A tyrosine on a strand of the target, a Mor transcription activator domain-containing protein, is the landmark of the site considered here. Around it lie loops with accessible backbone groups and helices bearing a lysine and a second tyrosine. An 88-residue minibinder meets this surface with its second and third helices. All structures and effects described here come from computational prediction, not from measurement.

Target sequence: MNLTDDDLHLLPTSMQWLAKTIGLPAVLAMVKTHGGLAPVYVPVKVTPDHYLNRLIGIQAFTDLVAEYGGDTIEIAKCERAVKDLLYRQIRKEILDTTQEVLASRYGYTVRHIRNIVGDVVDDRQAGLF

Starting binder: MSEDEKLAERLLAIIEALIKDYKSREFKSFEEIDAYLKKLDEKARILMREIMKLAKNPKMRDSVTKLSNMLGGLILEVFQERERLEAQ

This is the structural model for those sequences.
């Protein structure tokens, strides 16, 4: 899934730089779960059992370690505009994954994900006919 | 035992106690767990500063990784439960 300039402009500048490293989906997951909370420490090596792997996936975690290993990152607070971007991103991702995966990734219930993406699923079924 | 090793052991004990405290609780509402997360975040900021003191010593690298992973993992778990309760 490709980032666009319009999507990036909704993020604080610090998060725009992070998105260039790990991708917009990963930044949105971090902003959703850690925005405005204690800084995130990035370990010096990738391990599969690390919570960041569960949060942003192995490719984004690998990219994060390569660029920020050994440092802490301040994660910008999740403002309403970022929430709108997050919902938009979830609606894009449902085309390639399941509601259960998205619920885990973004820290929502499956029911909440269904509410976000229900019309996208309906349109996809209609388009098949 | 070095001062860095003593700090690492003390931080481990503190974070283990925080994890045990969380696991022992049963949150009934968004408001209750949200207050808990805010308090946890205050403690986490202090703990992260202490963990980063160890990061200056390459010998402590594994400890820094372990402590920060435990702390970050706990914050994520509490956050996820808060979101579950909000959706109810």
């Amino acid at each position: 899934m490709n980032l666009t300039d319009d999507d990036l402009h909704l993020l604080p500048t610090s998060m725009q730089w992070l998105a260039k490293t790990i991708g917009l989906p990963a930044v949105l997951a971090m902003v959703k779960t850690h925005g405005g909370l204690a800084p995130v420490y990035v370990p010096v090596k990738v391990t599969p059992d690390h919570y960041l792997n569960r949060l942003i996936g192995i490719q984004a975690f690998t990219d994060l370690v390569a660029e920020y290993g050994g440092d802490t990152i301040e994660i910008a607070k999740c403002e309403r505009a970022v929430k709108d971007l997050l919902y938009r991103q979830i609606r894009k991702e449902i085309l390639d994954t399941t509601q259960e995966v998205l619920a885990s990734r973004y820290g929502y219930t499956v029911r909440h994900i269904r509410n976000i993406v229900g019309d996208v699923v309906d349109d996809r079924q209609a388009g098949l006919f | 035992m070095s001062e860095d090793e003593k700090l690492a052991e003390r931080l481990l004990a503190i974070i283990e106690a925080l994890i045990k405290d969380y696991k022992s609780r049963e949150f009934k509402s968004f408001e209750e767990i949200d207050a808990y997360l805010k308090k946890l975040d205050e403690k986490a900021r202090i703990l992260m500063r202490e963990i980063m003191k160890l990061a200056k010593n390459p010998k402590m690298r594994d400890s820094v990784t372990k402590l920060s992973n435990m702390l970050g993992g706990l914050i994520l778990e509490v956050f996820q439960e808060r979101e579950r309760l909000e959706a109810q």

At the outset, the binder's Met48, Met52, Val64 and Ser68 gather around the strand tyrosine, Tyr41. Binder Asp41, Arg45 and Asn69 form hydrogen bonds to the target's backbone, and binder Glu83 pairs with target Lys32. Each candidate is made from the best design so far, called the parent sequence, and compared with it. Replacements are always in the binder.

The first candidate changes Phe79 to Tyr in helix 3, where the phenylalanine rests against target Lys32 and Thr33. Following this replacement, the binder is predicted to bind as strongly as before, and the parent sequence stands. The tyrosine keeps both contacts and adds a hydrogen bond to the backbone of Lys32, which may only repay the cost of taking its hydroxyl out of water.

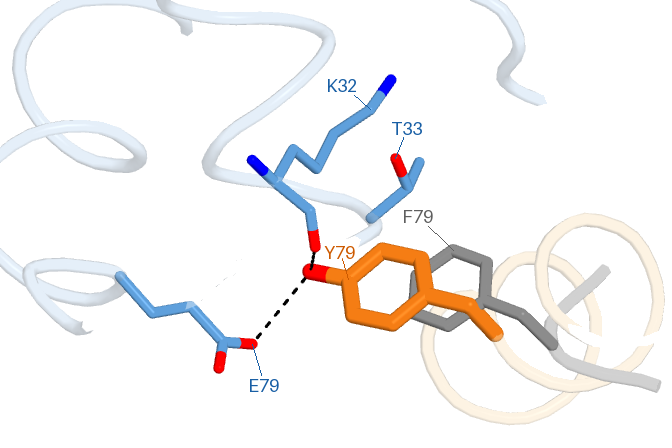
Phe79 to Tyr, with the old side chain in gray, the new one in orange, and target Lys32, Thr33 and Glu79 in blue. These views use one predicted model apiece and draw its polar contacts as dashes; only those that persist from model to model count as bonds in the text.

Arg84 to Gln alters a helix 3 residue that has no lasting contact with the target. In predicted standing, this candidate matches the parent sequence, and it is set aside. The glutamine only grazes target Thr109, so neither side chain seems to contribute much.

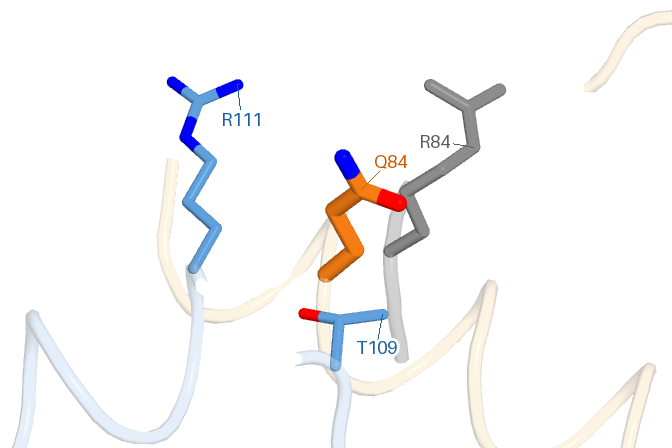
Arg84 to Gln, near target Thr109 and Arg111.

Ser29 to Thr adds a methyl group in a binder loop, where the serine has no regular partner on the target. The variant is expected to bind about as well, and Ser29 stays. The threonine is equally uninvolved, which probably explains the result.

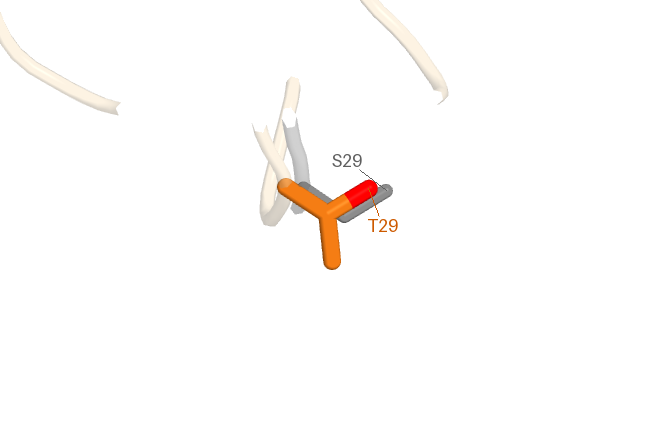
Ser29 to Thr, with no target residue close enough to be drawn.

Asn69 to Tyr replaces a helix 3 residue that lies against target His50 and hydrogen-bonds to the backbone of Tyr51. In short, the prediction is much worse binding, and Asn69 stays. The new ring touches both target residues, but the hydrogen bond disappears, as does the contact of binder Phe79 with target Lys32. Aromatic packing appears to be a poor substitute for a short polar group that reaches the backbone.

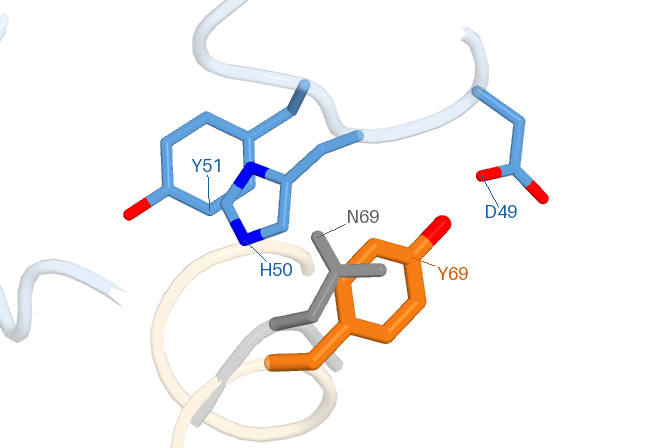
Asn69 to Tyr, beside target Asp49, His50 and Tyr51.

The next candidate combines Asp41 to Ile in helix 2 with Thr65 to Met and Ser68 to Ile in helix 3. The aspartate contacts target Leu37 and bonds to the backbone of Ala38, the threonine brushes target Tyr41 and Pro43, and the serine sits against Tyr41. The set is predicted to be highly detrimental to binding and is dropped. The binder can no longer be placed reliably, so there are no new contacts to read. Isoleucine's side chain cannot make the aspartate's hydrogen bond, but any of the replacements could be responsible.

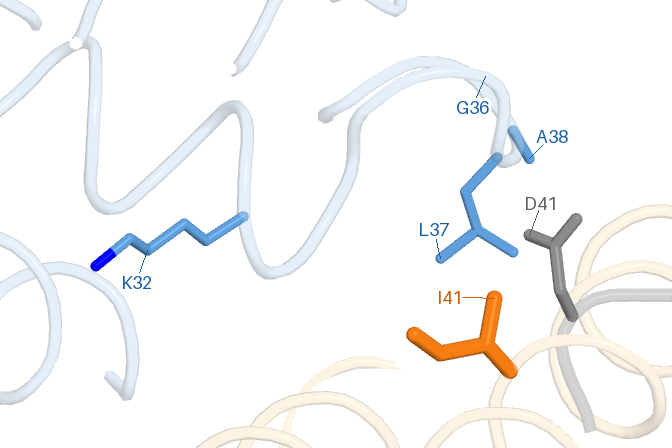
Asp41 to Ile, with target Lys32, Gly36, Leu37 and Ala38.

Another combination brings together Met52 to Gln, Ser68 to Leu and Gly73 to Ser. Met52, in helix 2, touches target Tyr41 and Thr72; in helix 3, Ser68 meets the same tyrosine and Gly73 skims target Tyr51. Computed recognition of the target is far poorer, and the parent sequence stands. Again no dependable arrangement of the complex emerges. Lost hydrophobic packing or crowding by larger side chains is plausible, but the effects cannot be separated.

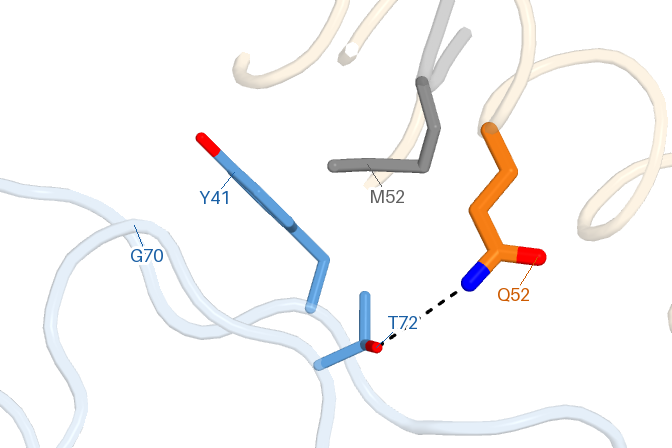
Met52 to Gln, with target Tyr41, Gly70 and Thr72.

Ala87 to Lys lies at the end of helix 3, where the alanine lightly touches target Thr109. With this replacement the binder is predicted to bind more strongly, and the candidate becomes the parent sequence. The lysine has no persistent partner on the target, so the contacts do not explain the gain.

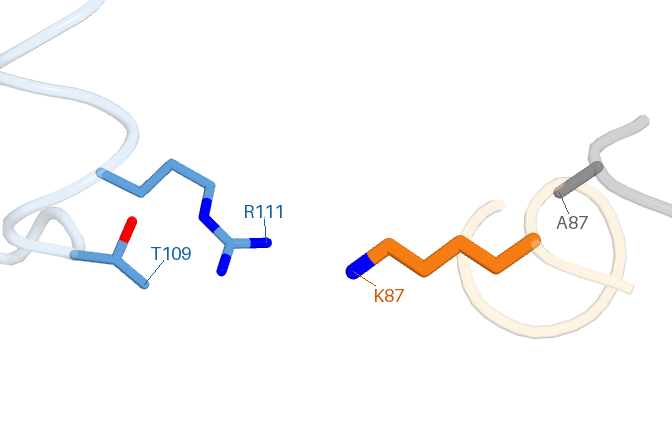
Ala87 to Lys, near target Thr109 and Arg111.

Thr65 to Val exchanges a hydroxyl for a methyl on a residue just within reach of target Tyr41 and Pro43. The candidate is computed to stand level with the parent sequence and is not kept. Valine settles against Pro43, but it is so like threonine in shape that the difference probably counts for little.

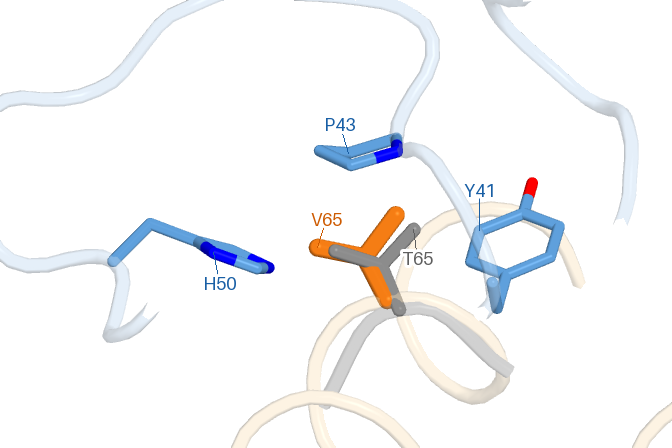
Thr65 to Val, with target Tyr41, Pro43 and His50.

Ile33 to Val shortens a helix 2 side chain that makes no sustained target contact. This variant is predicted to bind about as well, and Ile33 remains. Valine also stays out of the interface, and the binder presumably absorbs so small a change.

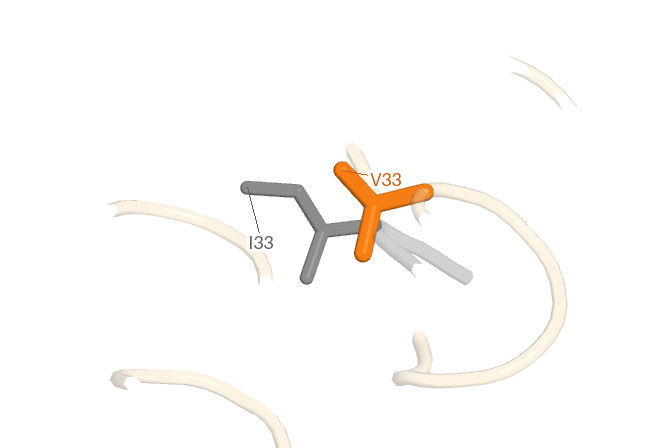
Ile33 to Val, with no target residue near enough to show.

Ala44 to Met and Met48 to Phe, in helix 2, come together with Ser68 to Phe. In the current parent sequence, Ala44 grazes target Ala38, Met48 makes only glancing contact with target Ala38, Pro39 and Tyr41, and Ser68 lies against that tyrosine. The forecast is better binding, and all three replacements are carried forward.

Phe48 now presses against target Pro39 and Thr72, Phe68 meets target Tyr41, and Met44 still only grazes Ala38. Binder Leu76 loses its contact with target Leu55. The rings may fill the space around the strand more fully, although this candidate alone cannot apportion the credit.

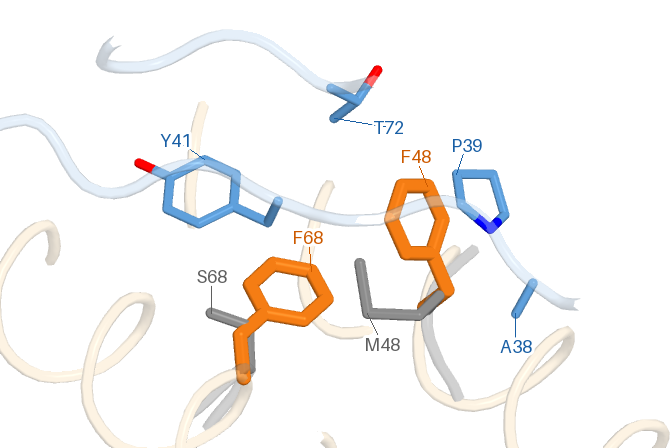
Met48 to Phe and Ser68 to Phe, with target Ala38, Pro39, Tyr41 and Thr72.

Phe79 to Ser removes a ring that contacts target Lys32, Thr33 and Leu37. The replacement is predicted to benefit binding, and it joins the parent sequence. Serine keeps only the Thr33 contact, but the binder's own Leu37 and Ile75 now reach target Leu37, and binder Glu83 regains the salt bridge to Lys32 seen at the start. Since tyrosine here made no difference, the likely lesson is one of size: a small residue may let its neighbours approach more closely than either ring does.

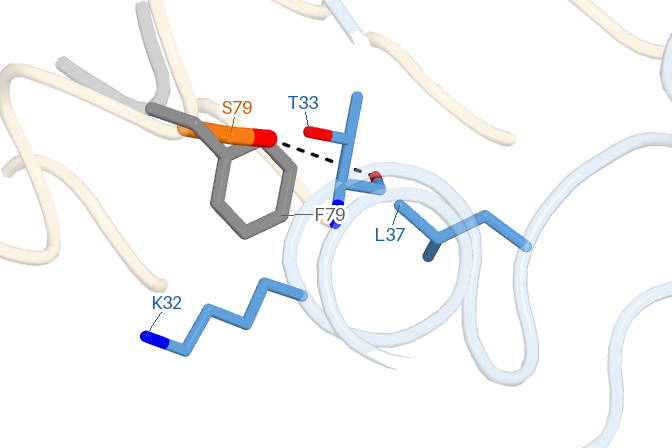
Phe79 to Ser, with target Lys32, Thr33 and Leu37.

Ile75 to Glu puts a charge in helix 3 where the isoleucine leans on target Leu37. Modelled recognition is intact but no better, so Ile75 stays. The glutamate lies instead against target Thr33 and His34 and hydrogen-bonds to the histidine, apparently trading a hydrophobic contact for a polar one of similar worth.

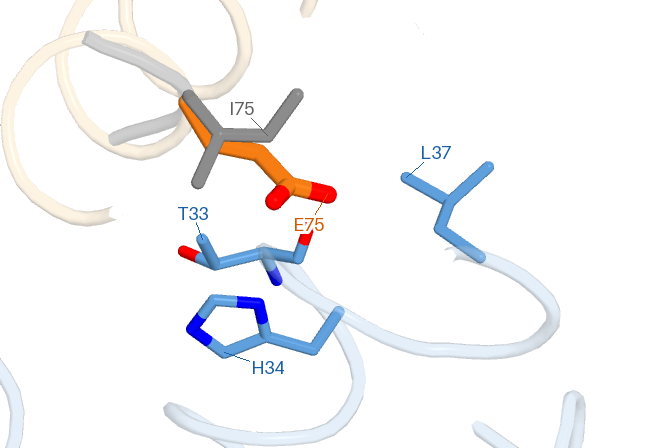
Ile75 to Glu, with target Thr33, His34 and Leu37.

Phe68 to Ser restores the original residue where the ring meets target Tyr41. After this reversal the binder is expected to bind as strongly as before, and the parent sequence retains Phe68. Serine still touches Tyr41, and binder Phe48 and Met52 now do too, with Met52 leaving target Thr72. The ring at 68 thus seems dispensable, which points to position 48 or 44 as the source of the earlier joint gain.

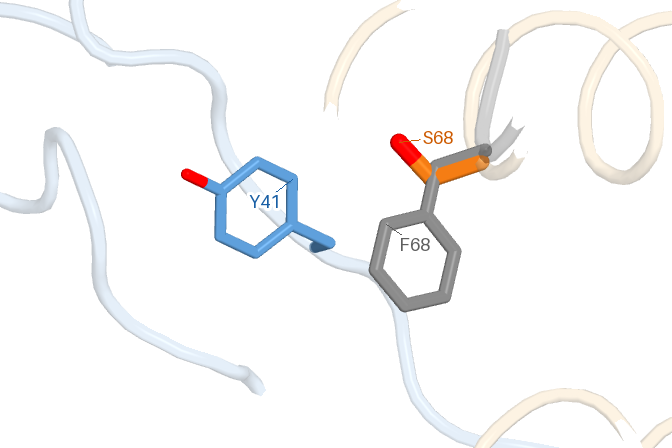
Phe68 to Ser, beside target Tyr41.

Asn69 to Asp turns an amide into a carboxylate at the residue that contacts target His50 and bonds to the Tyr51 backbone. The candidate's predicted standing equals that of the parent sequence, which is unchanged. Aspartate preserves both interactions, suggesting that size and the ability to accept a hydrogen bond matter more here than charge.

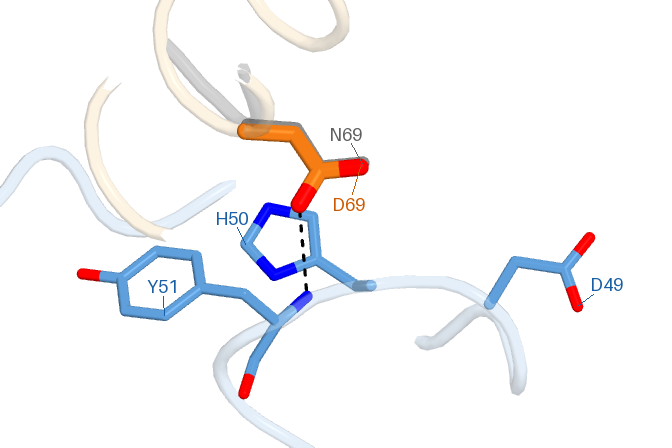
Asn69 to Asp, with target Asp49, His50 and Tyr51.

Met44 to Glu changes a residue in marginal contact with target Ala38. The variant is computed to bind about as well and is not adopted. Glutamate sits more firmly against Ala38, while binder Ile75 loses touch with target Leu37. Tolerance of such different chemistry suggests that Met44 matters little, leaving Phe48 the likeliest contributor in its set, though it is never tested alone.

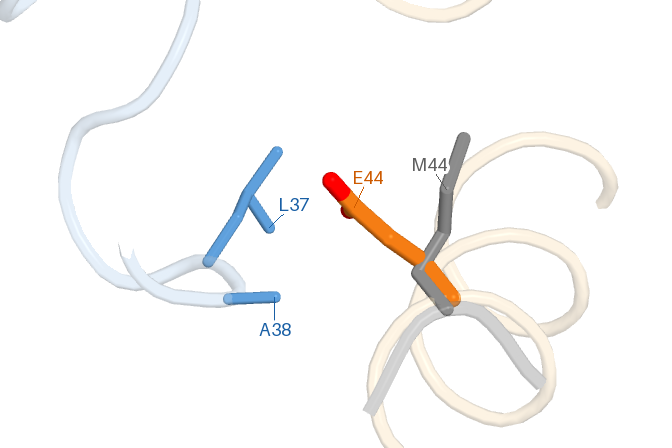
Met44 to Glu, near target Leu37 and Ala38.

Asn69 to Phe places a nonpolar ring where the asparagine engages target His50 and the backbone of Tyr51. Put briefly, worse binding is expected, and the replacement is discarded. Phenylalanine touches His50 but makes no hydrogen bond. Both aromatic replacements lose that bond and fare worse, whereas aspartate keeps it and holds level, so the bond is probably what this position supplies.

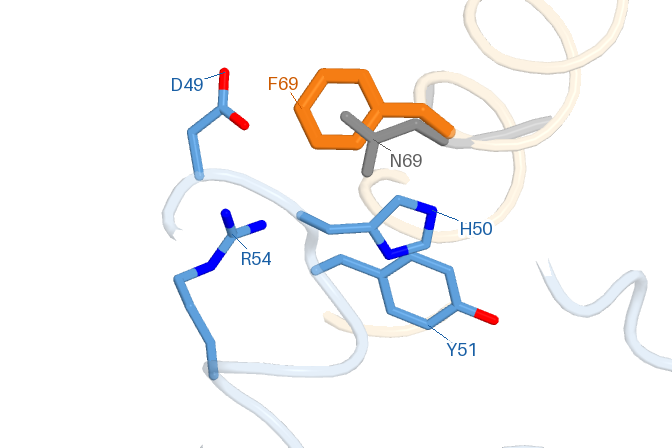
Asn69 to Phe, with target Asp49, His50, Tyr51 and Arg54.

A further candidate joins Met44 to Trp, Arg61 to Gln and Phe68 to Tyr. Beforehand, Met44 brushes target Ala38, Arg61 in helix 3 lies along target Val44, and Phe68 contacts target Tyr41. Relative to the parent sequence, the set is predicted to harm binding, and it is not kept.

The tryptophan reaches target His34 and Ala38, and the glutamine gives up Val44 for a hydrogen bond to target Tyr41. The new tyrosine bonds to the backbone of target Pro39 and Tyr41 while touching Val40, Tyr41 and Tyr51. Binder Phe48 and Met52 also gain contact with target Tyr41, and Asn69 bonds to the backbone of target Asp49, but Met52 leaves target Thr72 and Ile75 leaves target Leu37. Lost packing or the cost of burying polar groups may outweigh the additions; no single replacement can be blamed.

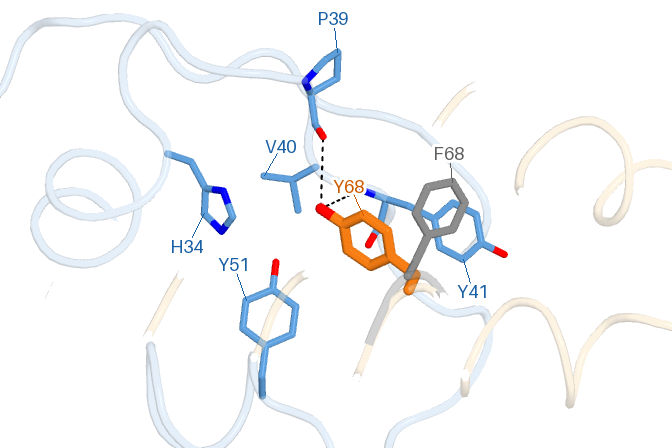
Phe68 to Tyr, with target His34, Pro39, Val40, Tyr41 and Tyr51.

Ser2 to Thr, Phe68 to Thr and Asn69 to Asp are made together. Ser2 occupies a loop with no settled target contact, Phe68 meets target Tyr41, and Asn69 engages target His50 and the Tyr51 backbone. Predicted recognition is about the same, and the parent sequence stands. Thr2 remains uninvolved, while Thr68 and Asp69 keep their predecessors' contacts. Binder Phe48 gains target Val40 and Tyr41, and Met52 shifts from target Thr72 to Tyr41. As with serine, neighbours seem to compensate for a smaller residue at 68.

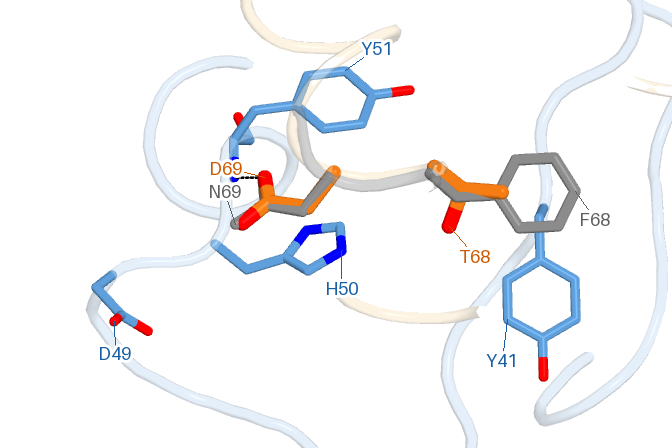
Asn69 to Asp and Phe68 to Thr, with target Tyr41, Asp49, His50 and Tyr51.

Arg45 to Leu replaces a helix 2 residue that hydrogen-bonds to the backbone of target Gly36 and Leu37 and lies across Leu37 and Ala38. Following the replacement, binding is predicted to be about as strong as before, and Arg45 stays. Leucine retains only the Ala38 contact. The arginine's bonds may be worth little in competition with water, but the contacts alone do not explain this tolerance.

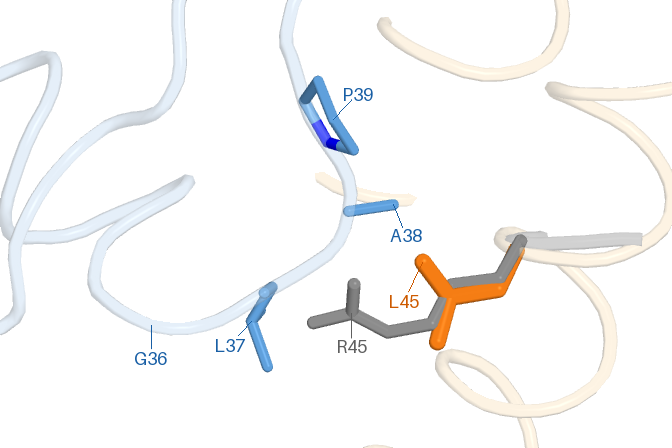
Arg45 to Leu, with target Gly36, Leu37, Ala38 and Pro39.

The best design overall carries Ala44 to Met, Met48 to Phe, Ser68 to Phe, Phe79 to Ser and Ala87 to Lys. It is predicted to bind far better than the starting binder, and its interface is modelled with confidence.

Final binder: MSEDEKLAERLLAIIEALIKDYKSREFKSFEEIDAYLKKLDEKMRILFREIMKLAKNPKMRDSVTKLFNMLGGLILEVSQERERLEKQ

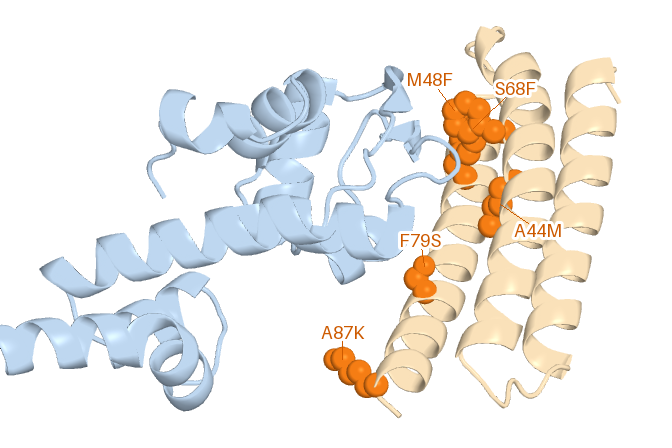
The whole final complex, with the target in pale blue, the binder in pale orange, and side chains that differ from the start as orange spheres.

Against this target, the predictions most clearly favor a short hydrogen-bond acceptor, Asn or Asp, at binder position 69, facing the backbone of target Tyr51. At 79 they prefer serine to an aromatic ring, a choice that accompanies packing of binder Leu37 and Ile75 on target Leu37 and a salt bridge from Glu83 to target Lys32. Lysine at 87 is also favored, for no visible reason.

Over target Pro39, Tyr41 and Thr72, the favored design lays a hydrophobic patch of Phe48, Met52, Val64 and Phe68, although Ser or Thr serves equally at 68. Positions 44 and 75 accept glutamate, and 45 accepts leucine. Binder Leu76 covers target Thr33, Tyr51 and Leu55, but its importance is untested.

The predictions argue most directly against aromatic residues at 69. It is also prudent to keep binder Asp41, Met52, Arg61 and Gly73 and to be wary of Ile, Leu or Tyr at 68, though that evidence comes only from combined replacements. Overall, they favor side chains sized to fit alongside their neighbours over those that merely add contacts.